# Side-chain replacements in a nanobody against a bacterial DUF5655 protein

The target is a bacterial DUF5655 domain-containing protein.

Target sequence: MGNHVEIETFIDQWPESSNGCQAVFSRLYDFLKRLSGTRIEFHARPGITYSLRGVPQNDSHYPLFVMIDVIDDQPRWLSVCFYEQLVNDAEGRGDTVPGGLLGEDGLCFDVESEDEELIHYLMQLIAEACEAVGE

Starting nanobody: EVQLVESGGGLVQPGGSLRLSCVGSGRLSSFRYLGWYRQAPGQEPEFLARITSRGNTIYADSVKGRFTISRDLAKSTVYLQMDYLKPEDTAVYYCNALLISDGPRAWGQGTQVTVSS

A model of the two together, with the target as the first chain:
Amino acid sequence: MGNHVEIETFIDQWPESSNGCQAVFSRLYDFLKRLSGTRIEFHARPGITYSLRGVPQNDSHYPLFVMIDVIDDQPRWLSVCFYEQLVNDAEGRGDTVPGGLLGEDGLCFDVESEDEELIHYLMQLIAEACEAVGE
Amino acid sequence: EVQLVESGGGLVQPGGSLRLSCVGSGRLSSFRYLGWYRQAPGQEPEFLARITSRGNTIYADSVKGRFTISRDLAKSTVYLQMDYLKPEDTAVYYCNALLISDGPRAWGQGTQVTVSS
């Protein structure tokens, strides 16, 4: 497991905000912890981004199956990205970012509130990506 | 290693308008987020607006309805149209570009906006 204590400390020290993104980040972290065959990595770049990553346990063409970035600090908000080959964005809600995900094309979603429909949609995509990266 | 240069700041009366420009030294199309922030003396930087690679825009509540972010990727330029300016909008305004993951976050040097007298 990655820096589990660091991640929990990061969540505990979240700046006060009314947008609910602390709760969303915590829920997505808890969801990642329940996925099998994976590891969690946390890459902190103060002043730039804080990146929570779902990583396949075994070697894969893809270095991760999901990237959950915390953008800014006042307020913090989330960018959730996938390699587009790992998920089916059937509702067309994501943005393609050419070359933007570790040098490859990403499919990204902005999370700025506790939007339950979006959160559940993203959890479905995360589970799909986790399964696909293991194939 | 993109460099960002803001322009268009200045002195304006309350109720007036300004249009800020931010020119990038390279292609801005690969950056996930292009945005504007401001900082008044003695305060933390304040997010104002951002535009995503797809063209979606997000605004801080404090400026929603008065400020408009836009871009011209062919000119490597991001704009902030500011209408109905108030004295509390006085600050140094910075543009910003962010690649996600391990990519860089670039900041301009800032342009001063002063509202009143």

All structures and binding outcomes here are computer predictions, not measurements.

## 1. R32Y+G103V

In the binder's CDR1, Arg32 forms salt bridges with target Asp95 and Asp110; in CDR3, the Gly103 backbone hydrogen-bonds to target Arg45. Swap in R32Y+G103V and the nanobody ends up a far weaker predicted binder than the starting design. No reliable binding pose emerges. Losing a positive charge beside two aspartates is a plausible cause, though Val103 may contribute.

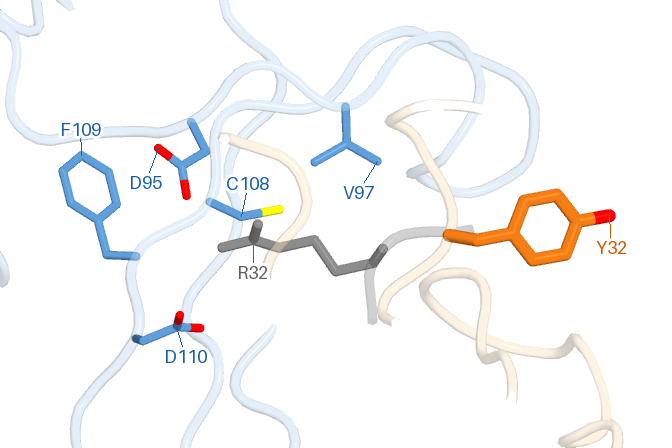
R32Y, overlaid on the earlier pose near target Asp95 and Asp110, with the old side chain gray, the new one orange and target residues blue. These views use one predicted model apiece and draw its polar contacts as dashes; a bond that most other predictions lack is treated as absent in the text.

## 2. R54K+R105G

Arg54 in CDR2 contacts target Gly94 and Asp95, while Arg105 in CDR3 rests on target Ile48 and pairs with Asp72. For predicted binding, R54K+R105G is highly detrimental. The mutant cannot be placed with confidence. Lysine keeps its position's charge, so suspicion falls on glycine, which removes a side chain and may loosen the loop.

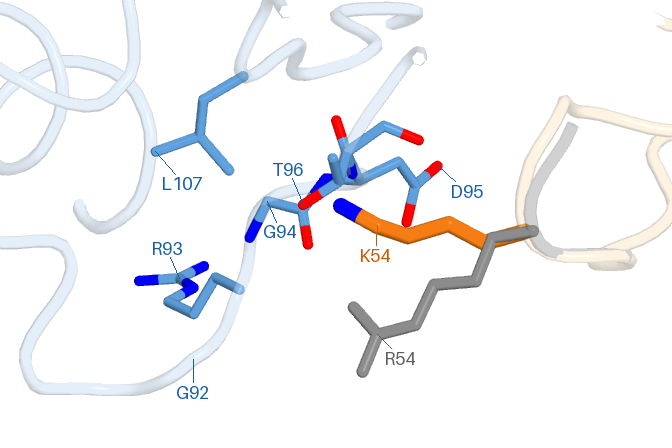
R54K, overlaid on the earlier pose near target Gly94 and Asp95.

## 3. I100T+D102S

In CDR3, Ile100 lies against target Cys81 and Gly100, and Asp102 forms a salt bridge with target Arg53. With I100T+D102S in place, the binder is expected to hold the target far more loosely. Its pose is uncertain, perhaps because it gives up nonpolar surface and a charge pair together.

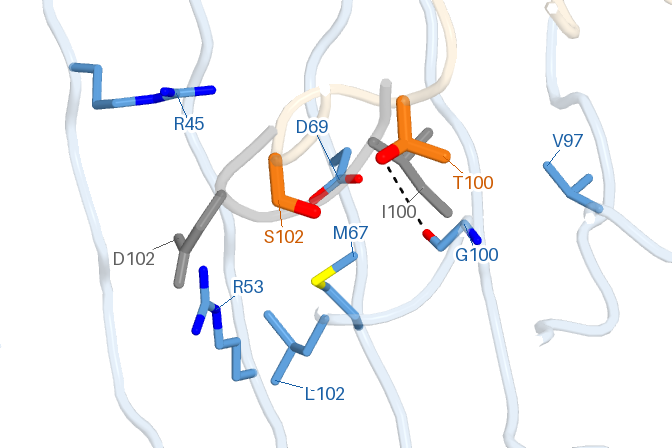
I100T+D102S beside target Arg45, Arg53 and Met67.

## 4. S30T+I58V

Ser30 in CDR1 grazes target Val97, and Ile58 in CDR2 leans on target Glu112. The S30T+I58V mutant should bind more tightly than the starting design, and it becomes the current lead. Thr30 has no lasting partner and Val58 only brushes Glu112, so the contacts do not explain the gain.

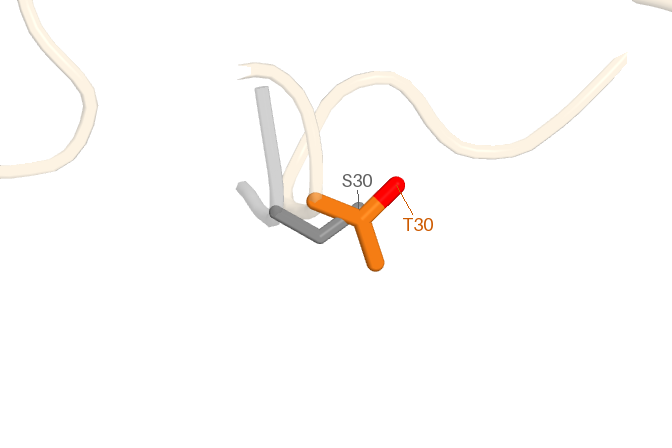
S30T, with no target residue near enough to draw.

## 5. I100L+G103R

In the current lead, Ile100 touches target Cys81, and the Gly103 backbone bonds to target Arg45. In mutant I100L+G103R, predicted binding is greatly diminished. Leu100 adds contacts with target Met67, Gly100 and Cys108, but Arg103 loses the backbone bond, and binder Arg32, Tyr33 and Ser101 each lose some packing. A long cation may sit poorly beside Arg45, although neither replacement is tested alone.

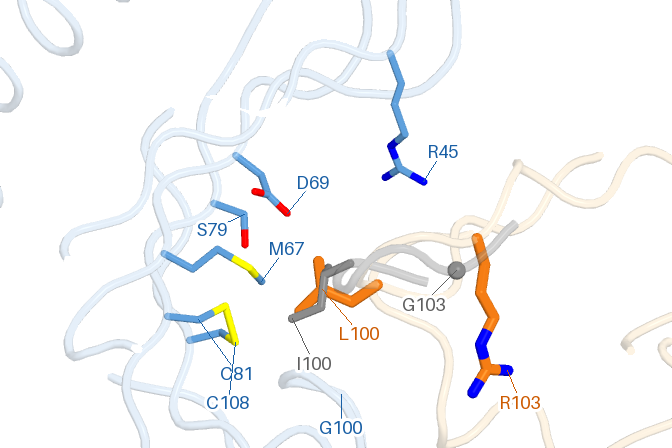
I100L+G103R near target Arg45, Met67 and Cys81.

## 6. R54L+L98G

Binder Arg54 rests on target Asp95, and Leu98 in CDR3 covers target Thr49 and Ile71. The modelled complex bearing R54L+L98G is far looser than with the current lead. The pose shifts: Leu54 meets target Asp95, Phe109 and Asp110, Gly98 holds nothing steadily, and binder Arg32 loses its Asp95 salt bridge. Removing Leu98 probably takes away a hydrophobic support.

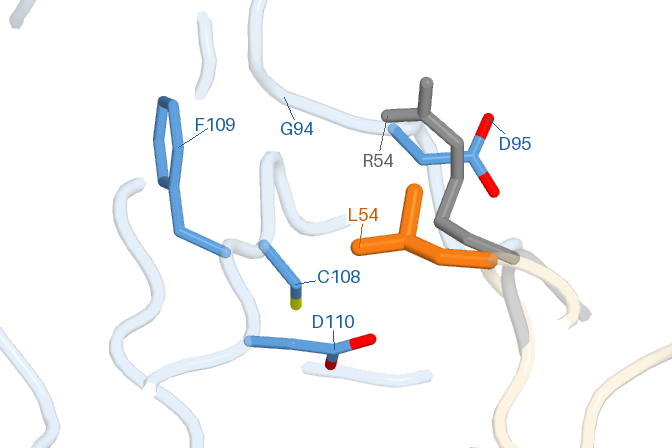
R54L near target Asp95, Phe109 and Asp110, with the old binder overlaid on the new pose.

## 7. T52N+P104I

Thr52 in CDR2 only just reaches target Asp95 and Asp110, while Pro104 in CDR3 has no consistent partner. Swap in T52N+P104I and the nanobody ends up a stronger predicted binder, which becomes the current lead.

Asn52 hydrogen-bonds to Asp110, and Ile104 skims target Ile48. Binder Thr30, Ser53 and Leu99 gain packing against target Gly99, Val97 and Gly100, respectively. Meanwhile binder Ile100 leaves target Cys81, and binder Asp102 releases target Arg45 and Arg53. The amide's longer reach may help, as may freeing CDR3 from proline; the two effects cannot be separated.

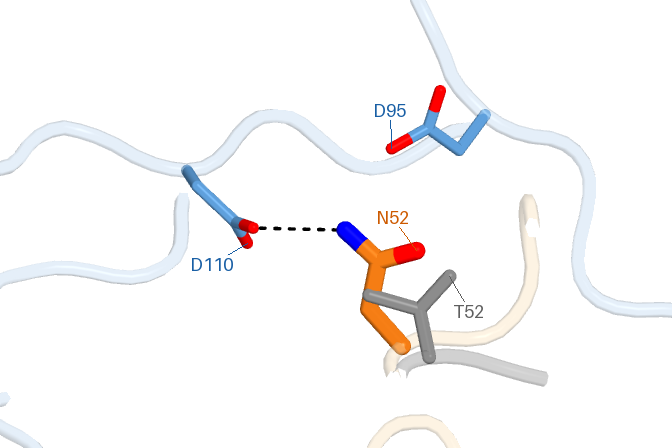
T52N beside target Asp95 and Asp110.

## 8. Y33L+I100A

Tyr33 in CDR1 lies against target Ile71 and Trp77 and hydrogen-bonds to Ser79 and Asp110. Binder Ile100 now sits on target Met67 and Asp69. For computed binding, Y33L+I100A is severely detrimental. No dependable pose results, possibly because both side chains shrink and leucine cannot supply tyrosine's hydrogen bonds.

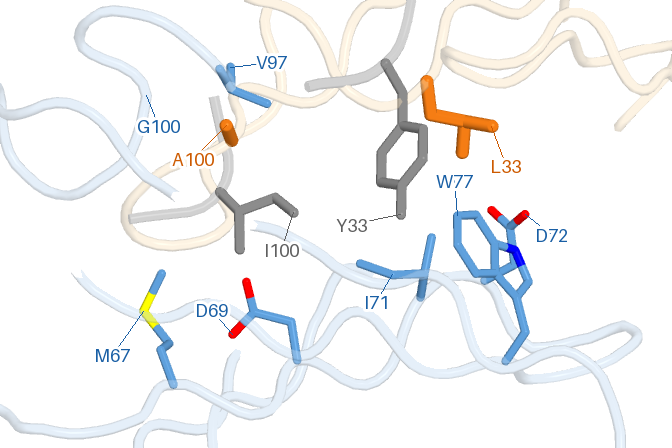
Y33L+I100A near target Met67, Asp69, Ile71 and Trp77.

## 9. S101V

Ser101 in CDR3 nestles against target Met67, Leu101 and Leu102, hydrogen-bonding to the backbone of target Gly100 and Leu102. Once S101V is introduced, the binder is predicted to bind far more loosely. Valine keeps the packing but loses the hydrogen bonds, and binder Thr30 and Ser53 lose contacts too. Its branched bulk may prevent a close fit to this target loop.

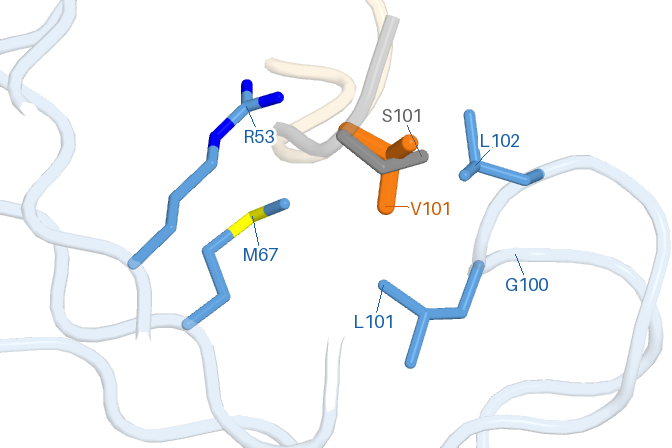
S101V beside target Met67, Gly100, Leu101 and Leu102.

## 10. T30M+R32K

In CDR1, Thr30 touches target Gly99, and Arg32 bridges target Asp95 and Asp110. The T30M+R32K mutant should bind much less tightly than the current lead. Lys32 keeps both salt bridges, while Met30 makes only glancing contacts and binder Ser53 leaves target Val97. Charge alone seems insufficient: arginine's shape, threonine's compactness or both may matter.

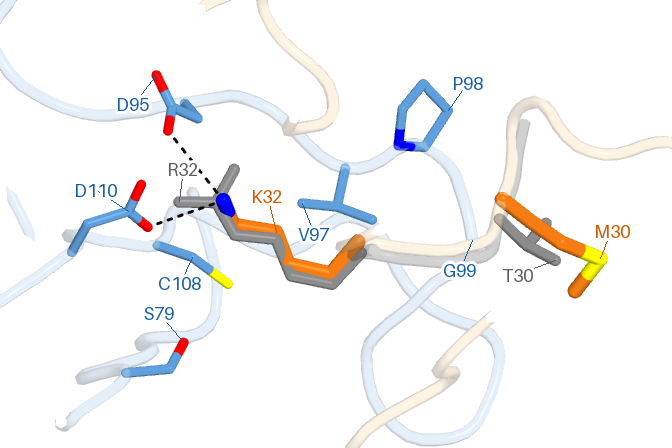
T30M+R32K near target Asp95, Gly99 and Asp110.

## 11. R54G

Binder Arg54 now forms a salt bridge with target Asp95 and bonds to the backbone of target Gly92 and Gly94. In mutant R54G, predicted binding is enhanced, making it the current lead. Gly54 hardly reaches Asp95, but binder Ser101 gains a backbone bond to target Arg45. The lost contacts would suggest the opposite result; perhaps glycine relaxes the CDR2 turn or avoids the cost of ordering a long side chain.

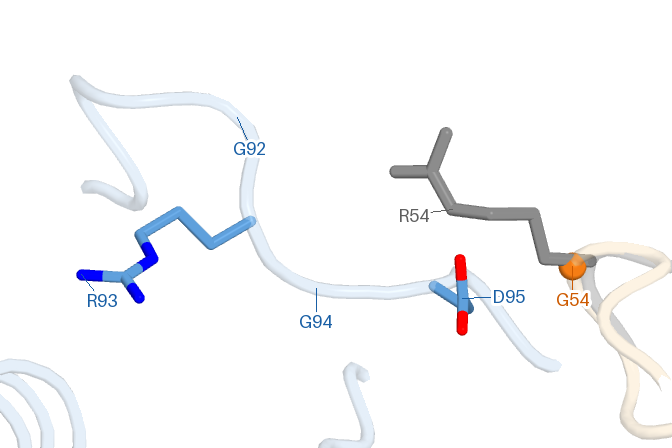
R54G beside target Gly92, Gly94 and Asp95.

## 12. R50S+S101A

Arg50 in CDR2 pairs with target Asp72 and Glu112 and rests on Trp77. Binder Ser101 bonds to the target loop at Gly100 and Leu102. The complex bearing R50S+S101A is predicted to be far looser than with the current lead. No convincing pose forms. Serine cannot replace arginine's salt bridges, a likely cause, though Ala101 may share responsibility.

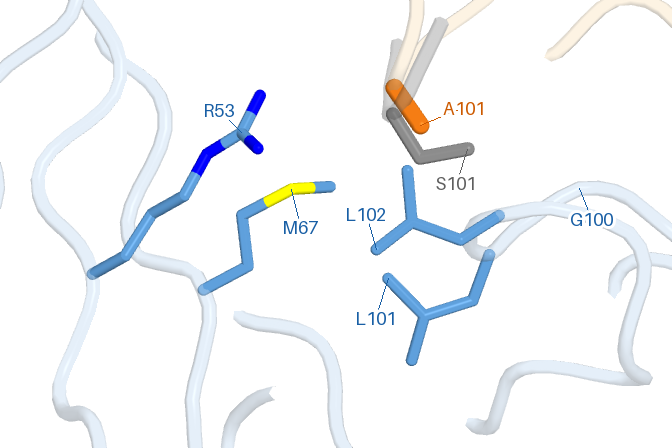
S101A near target Arg53, Met67 and Leu102.

## 13. G54N+I100K

Binder Gly54 grazes target Asp95, and binder Ile100 contacts target Met67 and Asp69. Swap in G54N+I100K and the nanobody ends up a much weaker predicted binder. Its placement is unresolved. Burying lysine near methionine may be costly despite the neighbouring aspartate, and Asn54 may undo glycine's benefit.

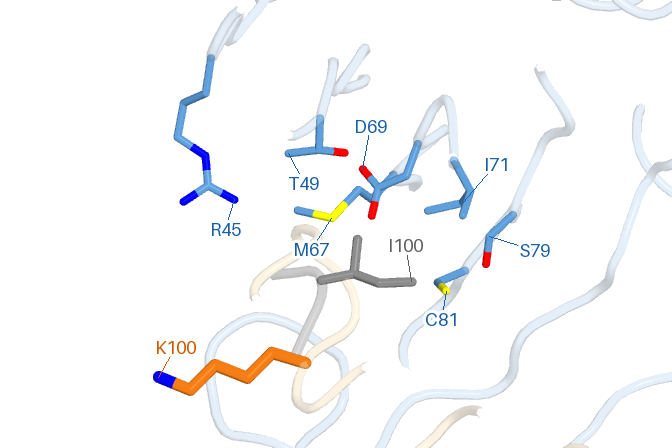
I100K near target Arg45, Met67 and Asp69.

## 14. Y33N

Binder Tyr33 spans target Ile71, Trp77, Ser79 and Asp110. For predicted binding, Y33N is strongly detrimental, leaving no trustworthy pose. This single replacement isolates the tyrosine's importance. Asparagine can hydrogen-bond, but probably lacks the reach and broad packing face that the ring supplies.

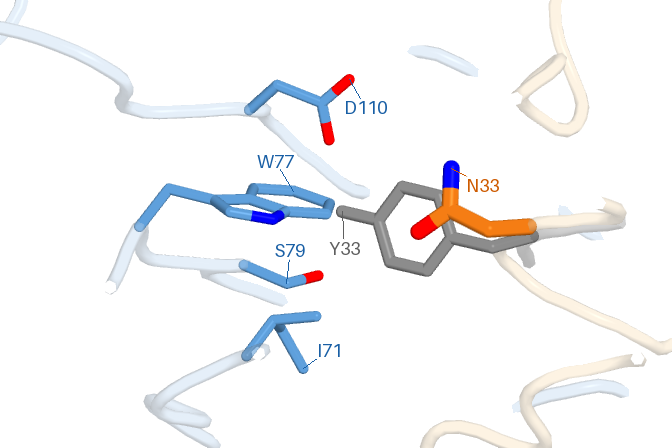
Y33N among target Ile71, Trp77, Ser79 and Asp110.

## 15. I100L+S101G

Binder Ile100 and Ser101 both touch target Met67, and the serine also bonds to target Gly100 and Leu102. With I100L+S101G, the binder is expected to bind about as before, so the current lead stays. Leu100 still meets Met67, and Gly101 keeps backbone bonds to target Arg45 and Arg53. Serine's side chain appears dispensable here, suggesting that valine's problem is bulk, unless Leu100 compensates.

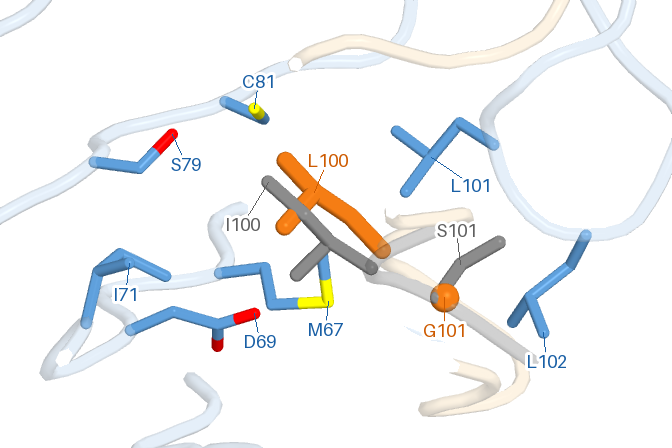
I100L+S101G near target Met67, Leu101 and Leu102.

## 16. L99I

Leu99 in CDR3 lies against target Gly100. The L99I mutant should bind less tightly than the current lead. Ile99 scarcely reaches that glycine, and binder Arg32, Ser101 and Arg105 lose hydrogen bonding. Branching closer to the backbone may disturb how the loop settles.

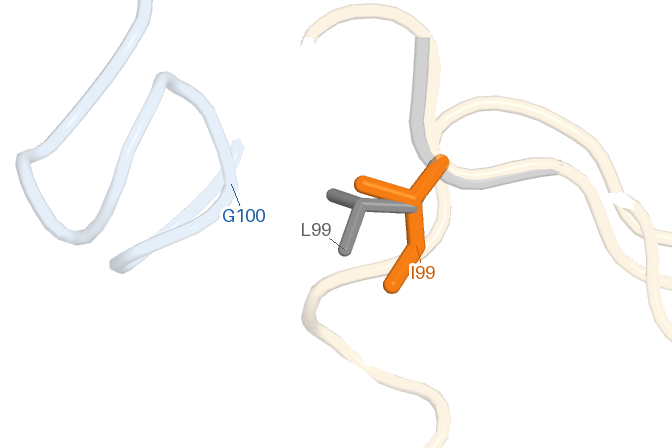
L99I beside target Gly100.

## 17. T30V+G54F

Binder Thr30 rests on target Gly99, and binder Gly54 lies at the edge of target Asp95. In mutant T30V+G54F, computed binding is sharply diminished. Val30 only brushes the target loop, and Phe54 presses against Asp95, while binder Arg32, Ser53 and Ser101 lose hydrogen bonds. A nonpolar ring may suit the carboxylate poorly, and losing threonine's hydroxyl could also matter.

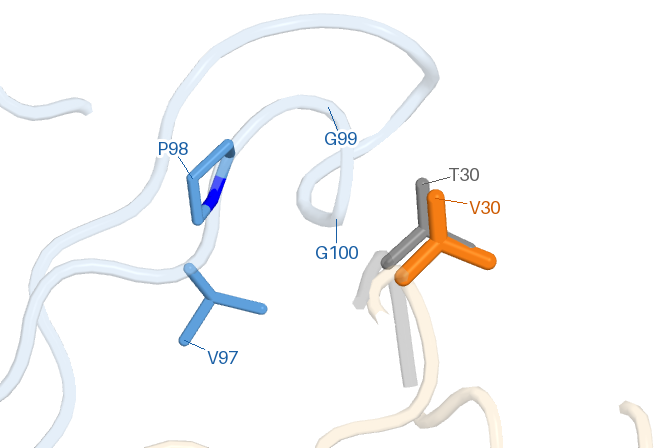
T30V near target Val97, Pro98, Gly99 and Gly100.

## 18. S53T

Ser53 in CDR2 bonds to the backbone of target Thr96 and touches Val97. The modelled complex bearing S53T is about as tight as with the current lead, which is retained. Thr53 keeps both contacts, presumably because the hydroxyl remains and the added methyl finds room.

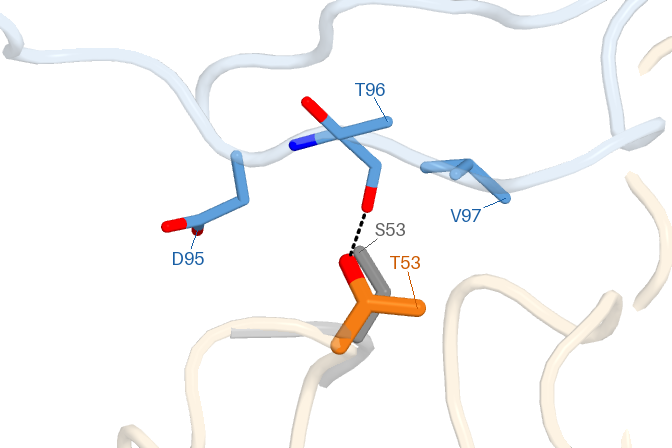
S53T beside target Asp95, Thr96 and Val97.

## The final design and what the target favors

The best design comes from mutant 11 and carries S30T+T52N+R54G+I58V+P104I. It is predicted to bind far better than the starting nanobody, with a confidently modelled interface.

Final sequence: EVQLVESGGGLVQPGGSLRLSCVGSGRLSTFRYLGWYRQAPGQEPEFLARINSGGNTVYADSVKGRFTISRDLAKSTVYLQMDYLKPEDTAVYYCNALLISDGIRAWGQGTQVTVSS

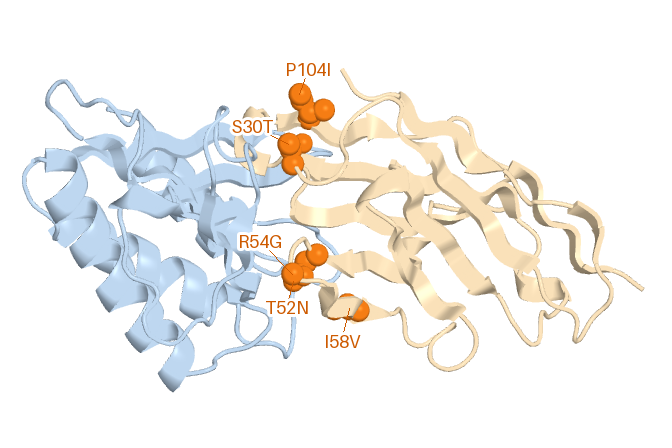
The final complex, with the target pale blue, the binder pale orange and side chains that differ from the start as orange spheres.

The predictions favor a binder that meets the target's acidic strand surface with well-placed arginines: Arg32 for target Asp95 and Asp110, and Arg50 for target Asp72 and nearby Glu112, although neither is replaced alone. Binder Tyr33 has more direct support, offering a ring to target Ile71 and Trp77 and a hydroxyl to Ser79 and Asp110. Elsewhere in CDR2, small residues are favored: an amide at 52, serine or threonine at 53, and glycine at 54.

In CDR3, the predictions favor leucines at 98 and 99, an aliphatic side chain at 100 against target Met67, and a small residue at 101 whose backbone can reach target Arg45 and Arg53. They disfavor asparagine at 33 and branching near the backbone at 99 or 101. Paired replacements also caution against small, polar or charged residues at 100, and against nonpolar replacements for Thr30. Extra contacts at one position are a poor guide, since predicted binding can fall as the rest of the interface loosens.